Q: How can a binder grip a site where small hydrophobic patches lie among long, positively charged side chains? The target is large ribosomal subunit protein bL25 from Bacillota.

Target sequence: MEEIVLKADARTEKPNKVRREGFIPGVLNGPGTASVPVKFDGTAIRKVIAKHGEHAKLWIDFDNDKKYGFLKEIQRDPVEPKILHVSVQLVARDQLVKAHLPIVIQGHAELEHKLLQLQIQKAVIEVEGKAAVVPEEVTVDVSGMELGKTITAADFHLPEGVKVLDPENETYAVIKQVKEEAPEEEDKGEEQQQEAAE

Starting minibinder: SYSKAEKELIYLIEFVFRLAEGLSGKEGEEILRKAFFILMDIIEESENLTQEERERVLDILFAYYQKVMKKIKERSQ

Modelled complex:
């Protein structure tokens, strides 16, 4: 996992002045301490968000010290396309956190070659683990899967120390034969699945 | 209203991201990300922008990037 460092400078200026100077105003929230008003280089923060997402995990370089945290909230103007404020939540790397991770499916094209399709039942997986270890997403490769396979927690490759909070038998997706949307012909769909399994 | 320099960069952004809407998959996401970083460099190296104009164009670039990236990711599911 690539480690990101984002420099933060203390600020006393009003947010609008900060933005006019090419910075994005923000705040560092520490556990059990008062929030610290900061500013981030506007180019640097936009690059971080573009590359690593709106909840990126990163090191904050503030006052010649590096502290671990994640982007908590990005406030945007409701009318103009601009970032008003960025909140960072500082956490210990070993702090247990709960997260809903998006599930990324790979190998979709190979399923289509086999006249199979993926029926999504749940697009996120809830996990718990240390803040430094919990990934931003989980991936599953379905290219080698066969008709009738159900995708469960066992099919994901989660880092050691990350625990799934969903029920063990939770179904996230199912491999089905080409769409079964024909009204009043569900019996034919099942028969086609049975016969098309060559 | 936008200056001439801003309009030229905004037009370039709109053009690039309109073409990029056809991208898909993991490869498409990487191409879009590279395009974003190239456009960031172009905007930062422009000598015809004031700091305020630069921030407006950067905000527009960022908004387009996030909109198109979302579409690409939705298409890949």
């Amino acid at each position: 996992m690539e480690e990101i460092v984002l420099k933060a400078d203390a600020r006393t200026e009003k947010p609008n002045k900060v933005r006019r100077e090419g910075f994005i105003p923000g705040v560092l929230n520490g556990p059990g301490t008062a929030s610290v008003p900061v500013k981030f280089d506007g180019t640097a923060i936009r690059k971080v968000i573009a590359k690593h997402g709106e909840h990126a995990k990163l090191w904050i370089d503030f006052d010649n010290d590096k502290k671990y945290g994640f982007l908590k909230e990005i406030q945007r103007d409701p009318v103009e396309p601009k970032i008003l404020h960025v909140s960072v939540q500082l956490v210990a790397r070993d702090q247990l956190v709960k997260a809903h991770l998006p599930i990324v499916i790979q190998g979709h094209a190979e399923l289509e070659h086999k006249l199979l399709q993926l029926q999504i039942q749940k697009a996120v997986i809830e996990v718990e683990g240390k803040a430094a270890v919990v990934p931003e997403e989980v991936t599953v490769d379905v290219s080698g899967m066969e008709l009738g396979k159900t995708i469960t927690a066992a099919d994901f490759h989660l880092p050691e120390g990350v625990k799934v909070l969903d029920p063990e038998n939770e179904t996230y997706a199912v491999i089905k034969q080409v769409k079964e949307e024909a009204p009043e012909e569900e019996d034919k769909g099942e028969e086609q699945q049975q016969e098309a399994a060559e | 209203s936008y200056s001439k320099a801003e309009k030229e960069l905004i037009y370039l952004i709109e053009f690039v991201f309109r073409l990029a809407e056809g991208l898909s998959g993991k490869e498409g996401e990487e191409i879009l990300r590279k395009a974003f970083f190239i456009l960031m460099d172009i905007i930062e190296e422009s000598e015809n922008l004031t700091q305020e104009e630069r921030e407006r164009v950067l905000d527009i670039l960022f908004a387009y990037y996030q909109k198109v990236m979302k579409k690409i990711k939705e298409r890949s599911q």

A: This binder's second and third helices offer a mix of nonpolar and acidic side chains. Every structure here, and every gain, loss or tie, is computed rather than measured. Each variant is compared with the parent sequence, the best design up to that point, which only an improvement replaces. Residues are the binder's unless assigned to the target.

Q: What happens with phenylalanine 37 to tryptophan, glutamine 51 to asparagine and aspartate 59 to tyrosine?

A: Phe37 lies against target Lys47 and Lys51, Gln51 meets target Glu21 and Gly22, and Asp59 salt-bridges target Arg46. Predicted affinity is far lower, and no reliable pose emerges. Losing the salt bridge may contribute.

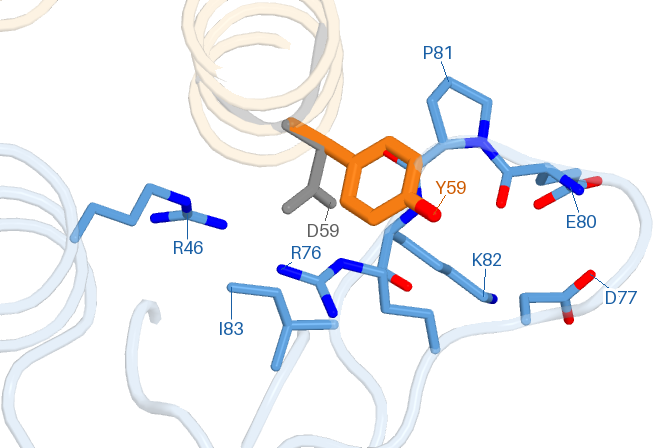
Aspartate 59 to tyrosine is overlaid on the parent pose, old side chain gray and new orange, with target residues including Arg46, Pro81 and Lys82 in blue. Only one of the repeated predictions is pictured each time, with dashes for its possible hydrogen bonds; the discussion ignores those that don't recur across predictions.

Q: And phenylalanine 37 to tyrosine, methionine 40 to tryptophan and serine 76 to glutamate?

A: Phe37 and Met40 share target Lys47, Met40 also touches target Thr43, and Ser76 has no steady partner. The modelled interaction gets much weaker. Placement becomes uncertain, perhaps because bulkier side chains crowd the target helix.

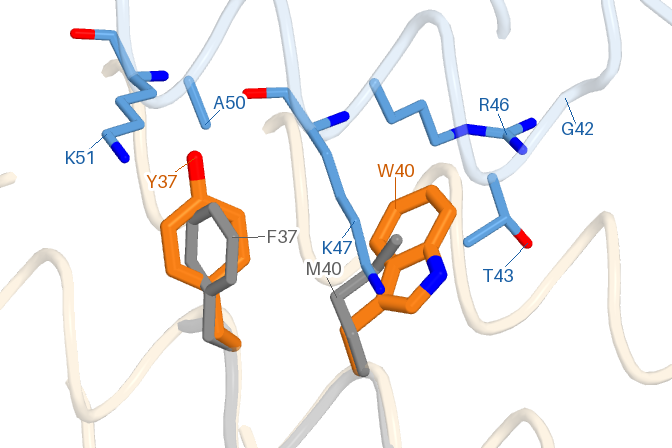
Methionine 40 to tryptophan and phenylalanine 37 to tyrosine are overlaid on the parent pose near target Thr43, Lys47 and Lys51.

Q: What about tyrosine 65 to histidine?

A: Tyr65 covers target Ala50 and hydrogen-bonds to its backbone. Predicted affinity is far lower, with no dependable pose. The smaller, more polar ring probably covers alanine poorly.

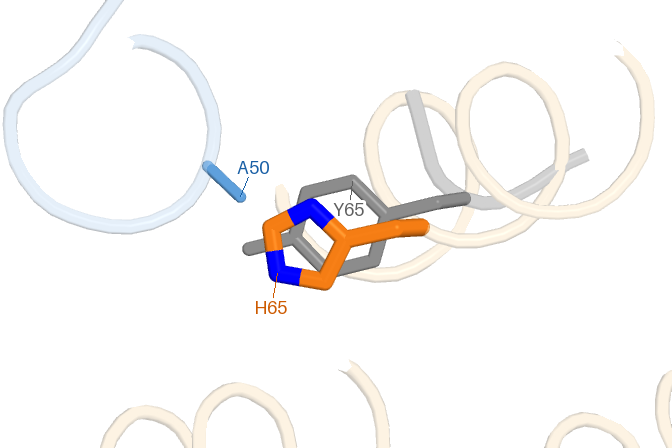
Tyrosine 65 to histidine appears beside target Ala50.

Q: Phenylalanine 37 to tyrosine, leucine 58 to isoleucine and tyrosine 65 to glycine?

A: The originals rest on the target's lysines, Arg46 and Ala50, respectively. A much weaker modelled interaction follows, its geometry unresolved. Deleting the ring at 65 is one plausible cause.

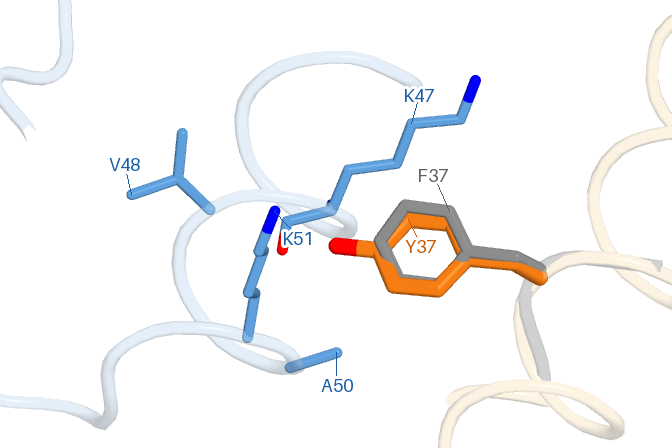
Phenylalanine 37 to tyrosine is overlaid on the parent pose near target Lys47 and Lys51.

Q: What does tyrosine 65 to phenylalanine do?

A: It removes the hydroxyl that bonds to target Ala50, and predicted affinity is about the same. Phe65 still covers that alanine, suggesting the ring matters more than the hydrogen bond. The parent sequence keeps tyrosine.

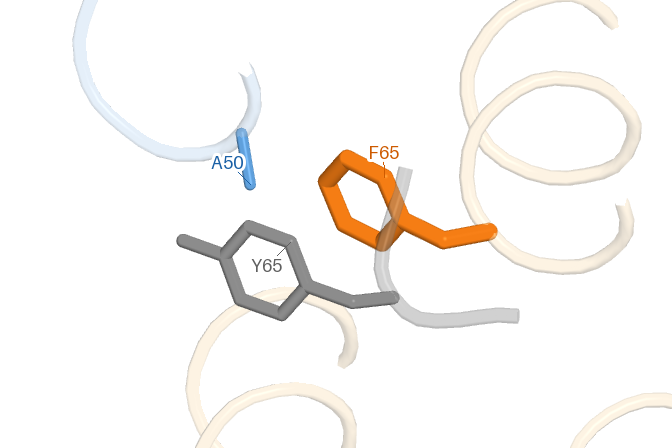
Tyrosine 65 to phenylalanine appears beside target Ala50.

Q: Phenylalanine 36 to tyrosine, glutamate 44 to asparagine and glutamine 66 to asparagine?

A: Phe36 touches target Ala50, while Glu44 hydrogen-bonds to target Thr43, and Gln66 to target Glu54 and Arg76. The modelled interaction gets weaker and lacks a trustworthy pose. The asparagines may be too short to reach.

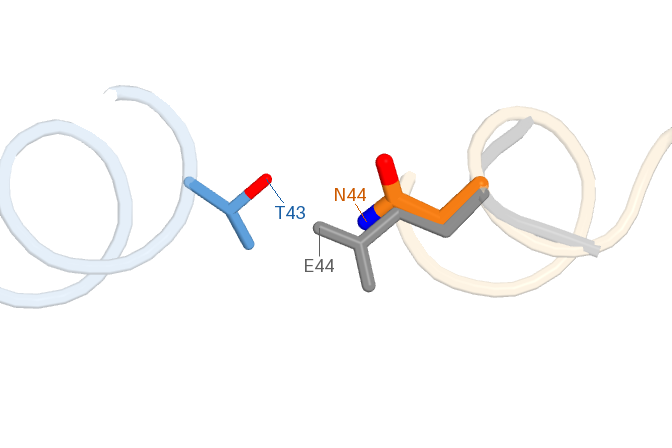
Glutamate 44 to asparagine is overlaid on the parent pose near target Thr43.

Q: How about isoleucine 60 to tryptophan?

A: Ile60 grazes target Pro81. Predicted affinity holds level. Trp60 settles against the proline, but contacts elsewhere come and go, possibly cancelling any benefit.

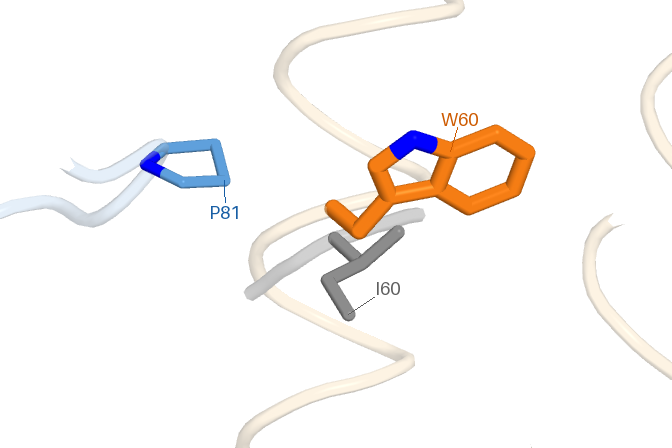
Isoleucine 60 to tryptophan appears beside target Pro81.

Q: And glutamate 44 to aspartate?

A: Glu44 hydrogen-bonds to target Thr43. With aspartate, predicted affinity is lower. Asp44 keeps the charge but has no lasting contact, so length seems to matter.

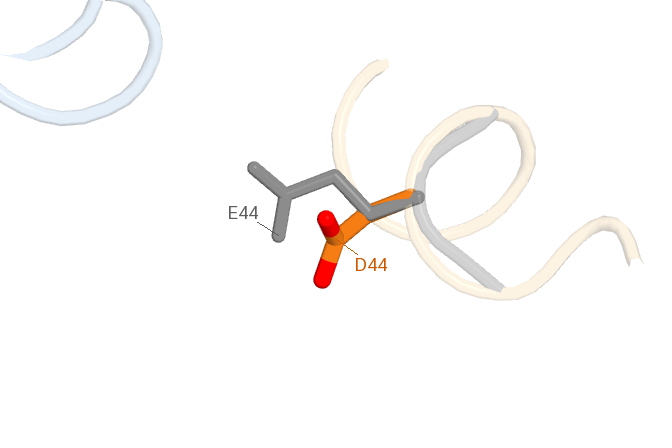
Glutamate 44 to aspartate is shown with the parent overlaid on the new pose.

Q: Phenylalanine 36 to tyrosine, glutamate 44 to serine and glutamate 55 to tryptophan?

A: Phe36 meets target Ala50, Glu44 meets target Thr43, and Glu55 salt-bridges target Arg46 beside target Gly22. The modelled interaction gets far weaker, with no settled pose. Trading an arginine's acidic partner for a bulky ring may contribute.

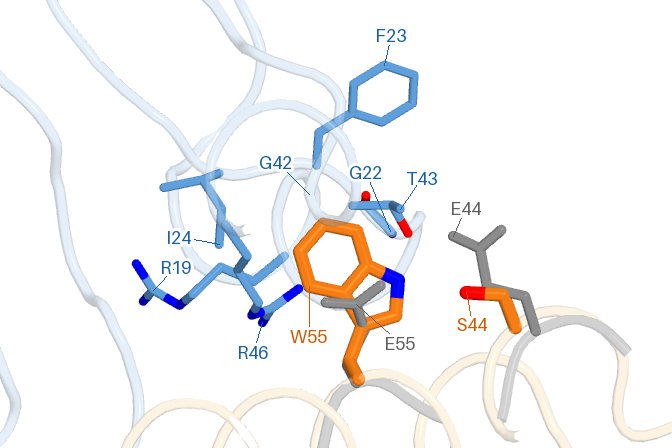
Glutamate 55 to tryptophan and glutamate 44 to serine are overlaid on the parent pose near target Gly22, Thr43 and Arg46.

Q: What about phenylalanine 62 to leucine?

A: Phe62 sits against target Arg46, Ile49 and Ile83. Predicted affinity is far higher, and this variant becomes the parent sequence. Leu62 keeps target Arg46 and Ile49 and exchanges target Ile83 for Ala50. A smaller hydrophobic side chain probably fits this helix surface better.

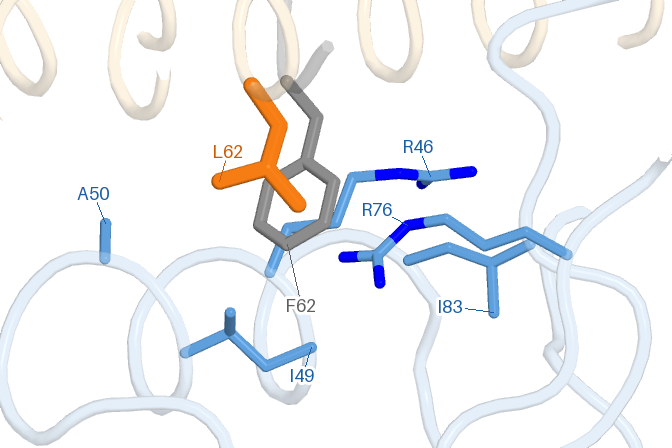
Phenylalanine 62 to leucine appears among target Arg46, Ile49, Ala50 and Ile83.

Q: And glycine 22 to tyrosine, lysine 26 to leucine and glutamine 77 to histidine?

A: The binder's Gly22, in the first helix, has no regular partner, Lys26 brushes target Gln106, and terminal Gln77 brushes target His108. Predicted affinity is lower. The pose shifts, with His77 skimming target Glu110 and neither Tyr22 nor Leu26 holding a contact. These marginal contacts do not explain the loss.

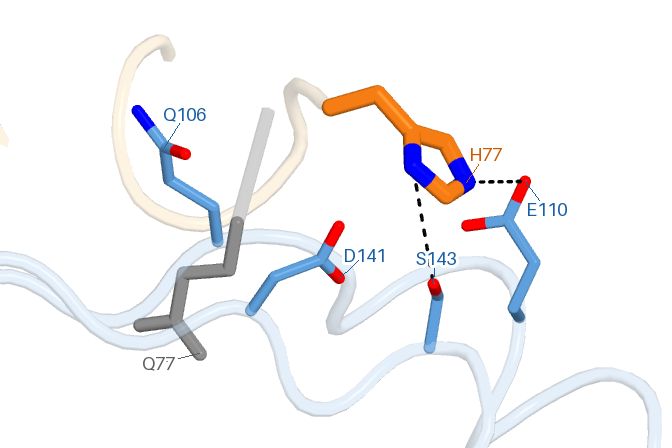
Glutamine 77 to histidine is shown near target Gln106 and Glu110, with the parent overlaid on the new pose.

Q: Glutamine 51 to leucine, leucine 58 to glutamate and tyrosine 65 to phenylalanine?

A: Gln51 touches target Glu21 and Gly22, Leu58 target Arg46, and Tyr65 target Ala50. The modelled interaction gets stronger, so all three mutations carry forward. In a shifted pose, Leu51 and Phe65 keep those partners, while Glu58 salt-bridges target Arg46 and hydrogen-bonds to target Thr43. Glu44 swaps its hydrogen bond for a salt bridge with target Lys47. Better charge pairing may explain the gain, though the mutations come together.

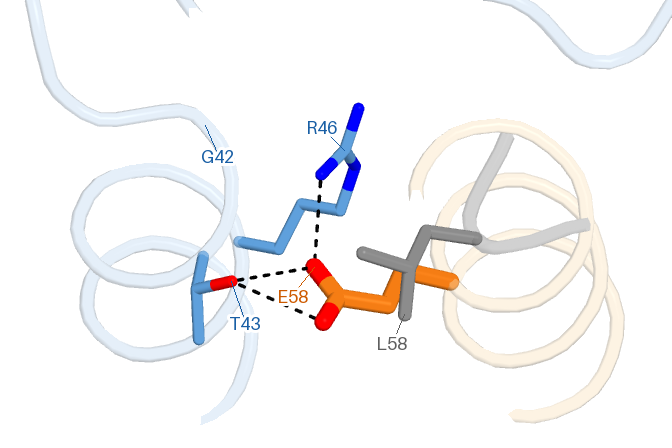
Leucine 58 to glutamate appears beside target Gly42, Thr43 and Arg46.

Q: What follows from glutamate 14 to asparagine, tyrosine 64 to asparagine and phenylalanine 65 to isoleucine?

A: Of these, only Phe65 consistently touches the target, at Ala50. Predicted affinity is much lower. Ile65 hardly reaches that alanine, and neither asparagine finds a partner. Losing the ring is a likely factor, though the asparagines could also destabilize the binder's helices.

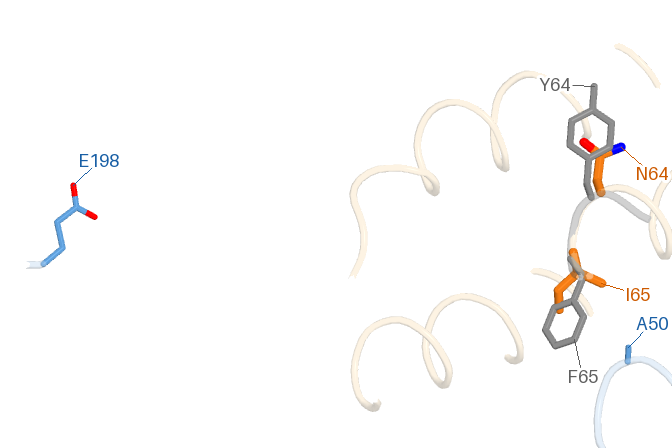
Phenylalanine 65 to isoleucine and tyrosine 64 to asparagine appear with target Ala50 and Glu198.

Q: Arginine 33 to tyrosine, phenylalanine 37 to arginine and isoleucine 60 to valine?

A: Arg33 hydrogen-bonds to the backbone of target Ala50, Phe37 lies along target Lys47 and Lys51, and Ile60 grazes target Pro81. The modelled interaction gets far weaker. The binder takes a different pose, with Tyr33 on target Asp77 and Val79, and Arg37 and Val60 disengaged. The target's lysines may repel the new arginine.

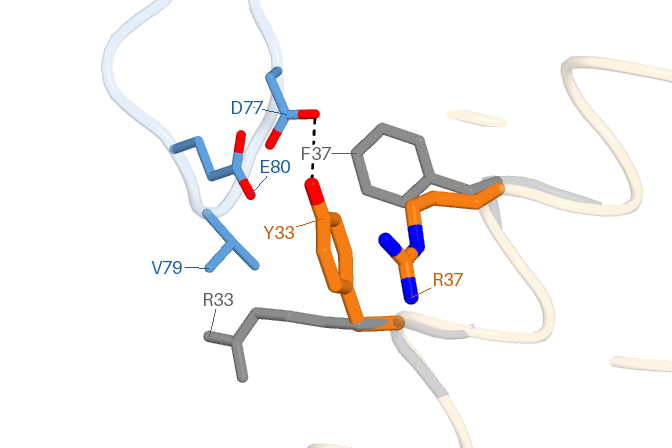
Arginine 33 to tyrosine and phenylalanine 37 to arginine are shown with target Asp77, Val79 and Glu80, the parent overlaid on the new pose.

Q: What does glutamate 44 to glutamine do?

A: Glu44 now rests on target Thr43 and salt-bridges target Lys47. Predicted affinity is essentially unchanged. Gln44 hydrogen-bonds to the threonine instead, suggesting that reach matters more than charge here.

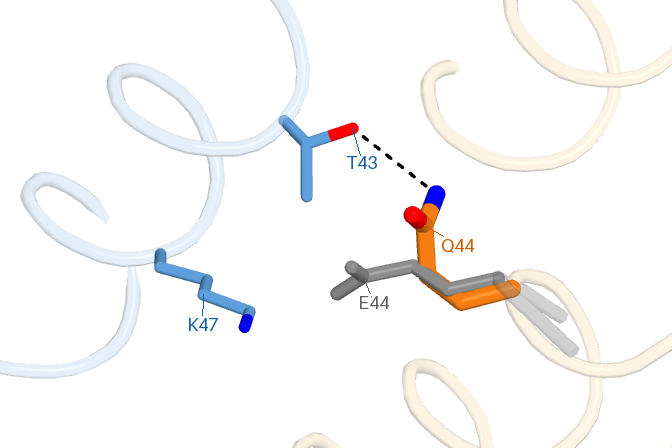
Glutamate 44 to glutamine appears beside target Thr43 and Lys47.

Q: Phenylalanine 36 to tyrosine, glutamate 58 to leucine and leucine 62 to phenylalanine?

A: Phe36 touches target Ala50, Glu58 engages target Thr43 and Arg46, and Leu62 covers target Arg46, Ile49 and Ala50. Much lower predicted affinity results, and the placement is unreliable. Reverting 58 and 62 probably contributes, but Tyr36 may share the blame.

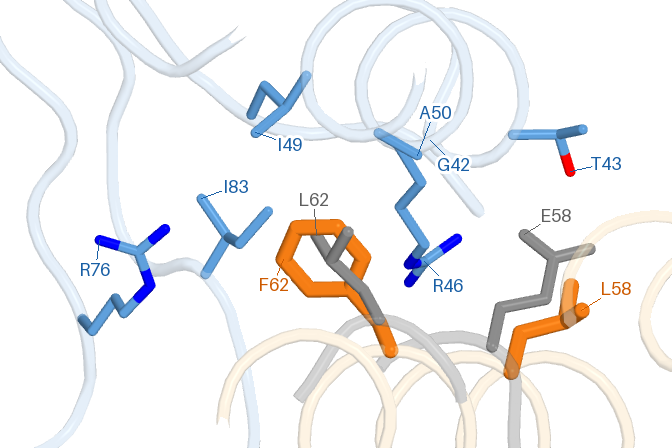
Leucine 62 to phenylalanine and glutamate 58 to leucine appear among target Thr43, Arg46, Ile49 and Ala50.

Q: How about glutamine 77 to glutamate?

A: Gln77 has no persistent contact in this parent sequence. The modelled interaction stays about as strong. Glu77 finds no partner either, so the added charge probably has little to act on.

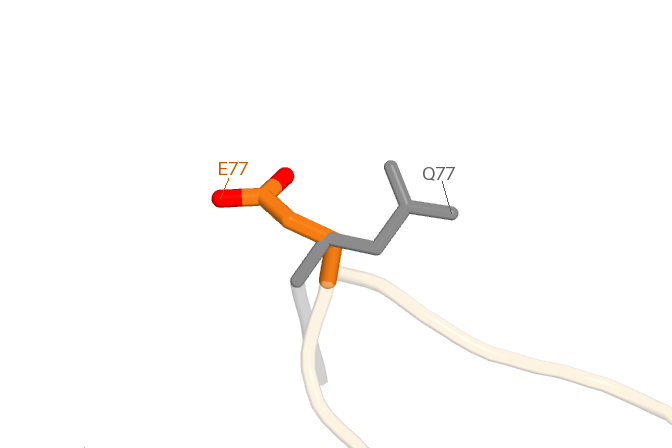
Glutamine 77 to glutamate is shown with the parent overlaid on the new pose.

Q: And glutamate 74 to isoleucine?

A: Glu74, late in the third helix, lightly brushes target Ile105 and His108. Predicted affinity is similar. Ile74 makes no lasting contact, suggesting that this position contributes little.

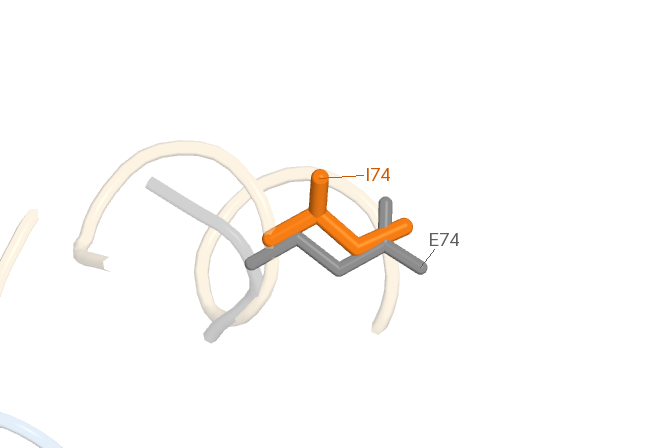
Glutamate 74 to isoleucine is shown with the parent overlaid on the new pose.

Q: Which design ranks highest overall?

A: It combines glutamine 51 to leucine, leucine 58 to glutamate, phenylalanine 62 to leucine and tyrosine 65 to phenylalanine. Its predicted affinity is far higher than the starting design's, and its interface is modelled with confidence.

Best sequence: SYSKAEKELIYLIEFVFRLAEGLSGKEGEEILRKAFFILMDIIEESENLTLEERERVEDILLAYFQKVMKKIKERSQ

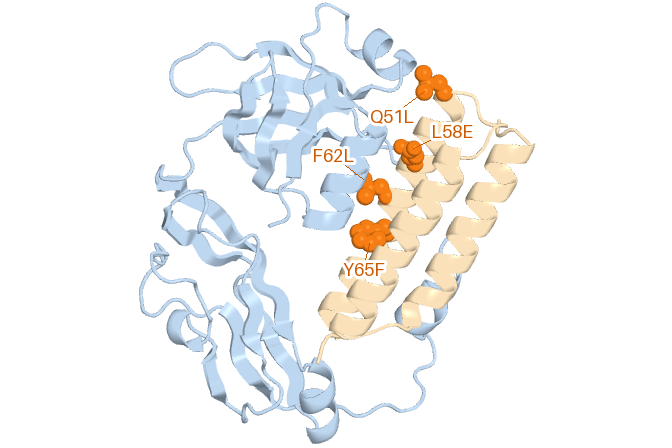
The whole complex shows the target in pale blue and the binder in pale orange, with side chains that differ from the start as orange spheres.

Q: What does this target want from a binder?

A: The predictions favor closely fitting nonpolar cover along the target helix from Thr43 to Lys51. The clearest preferences are leucine over phenylalanine at 62, and phenylalanine or tyrosine at 65 against target Ala50. Phe36, Phe37 and Met40 complete that surface, with Leu51 at its edge, although none of these is varied alone.

Around it, they favor acidic side chains at 55, 58 and 59 for target Arg46, also on evidence from combined mutations, and glutamate or glutamine at 44. Arg33, Gln66 and Lys73 add polar links to the target's Ala50 backbone, Glu54 and Arg76, and Glu137. They disfavor shortening 44 or putting histidine at 65, and, less certainly, removing the ring at 65, enlarging 36, 37 or 40, replacing the acids with bulky rings, or placing arginine beside the target's lysines.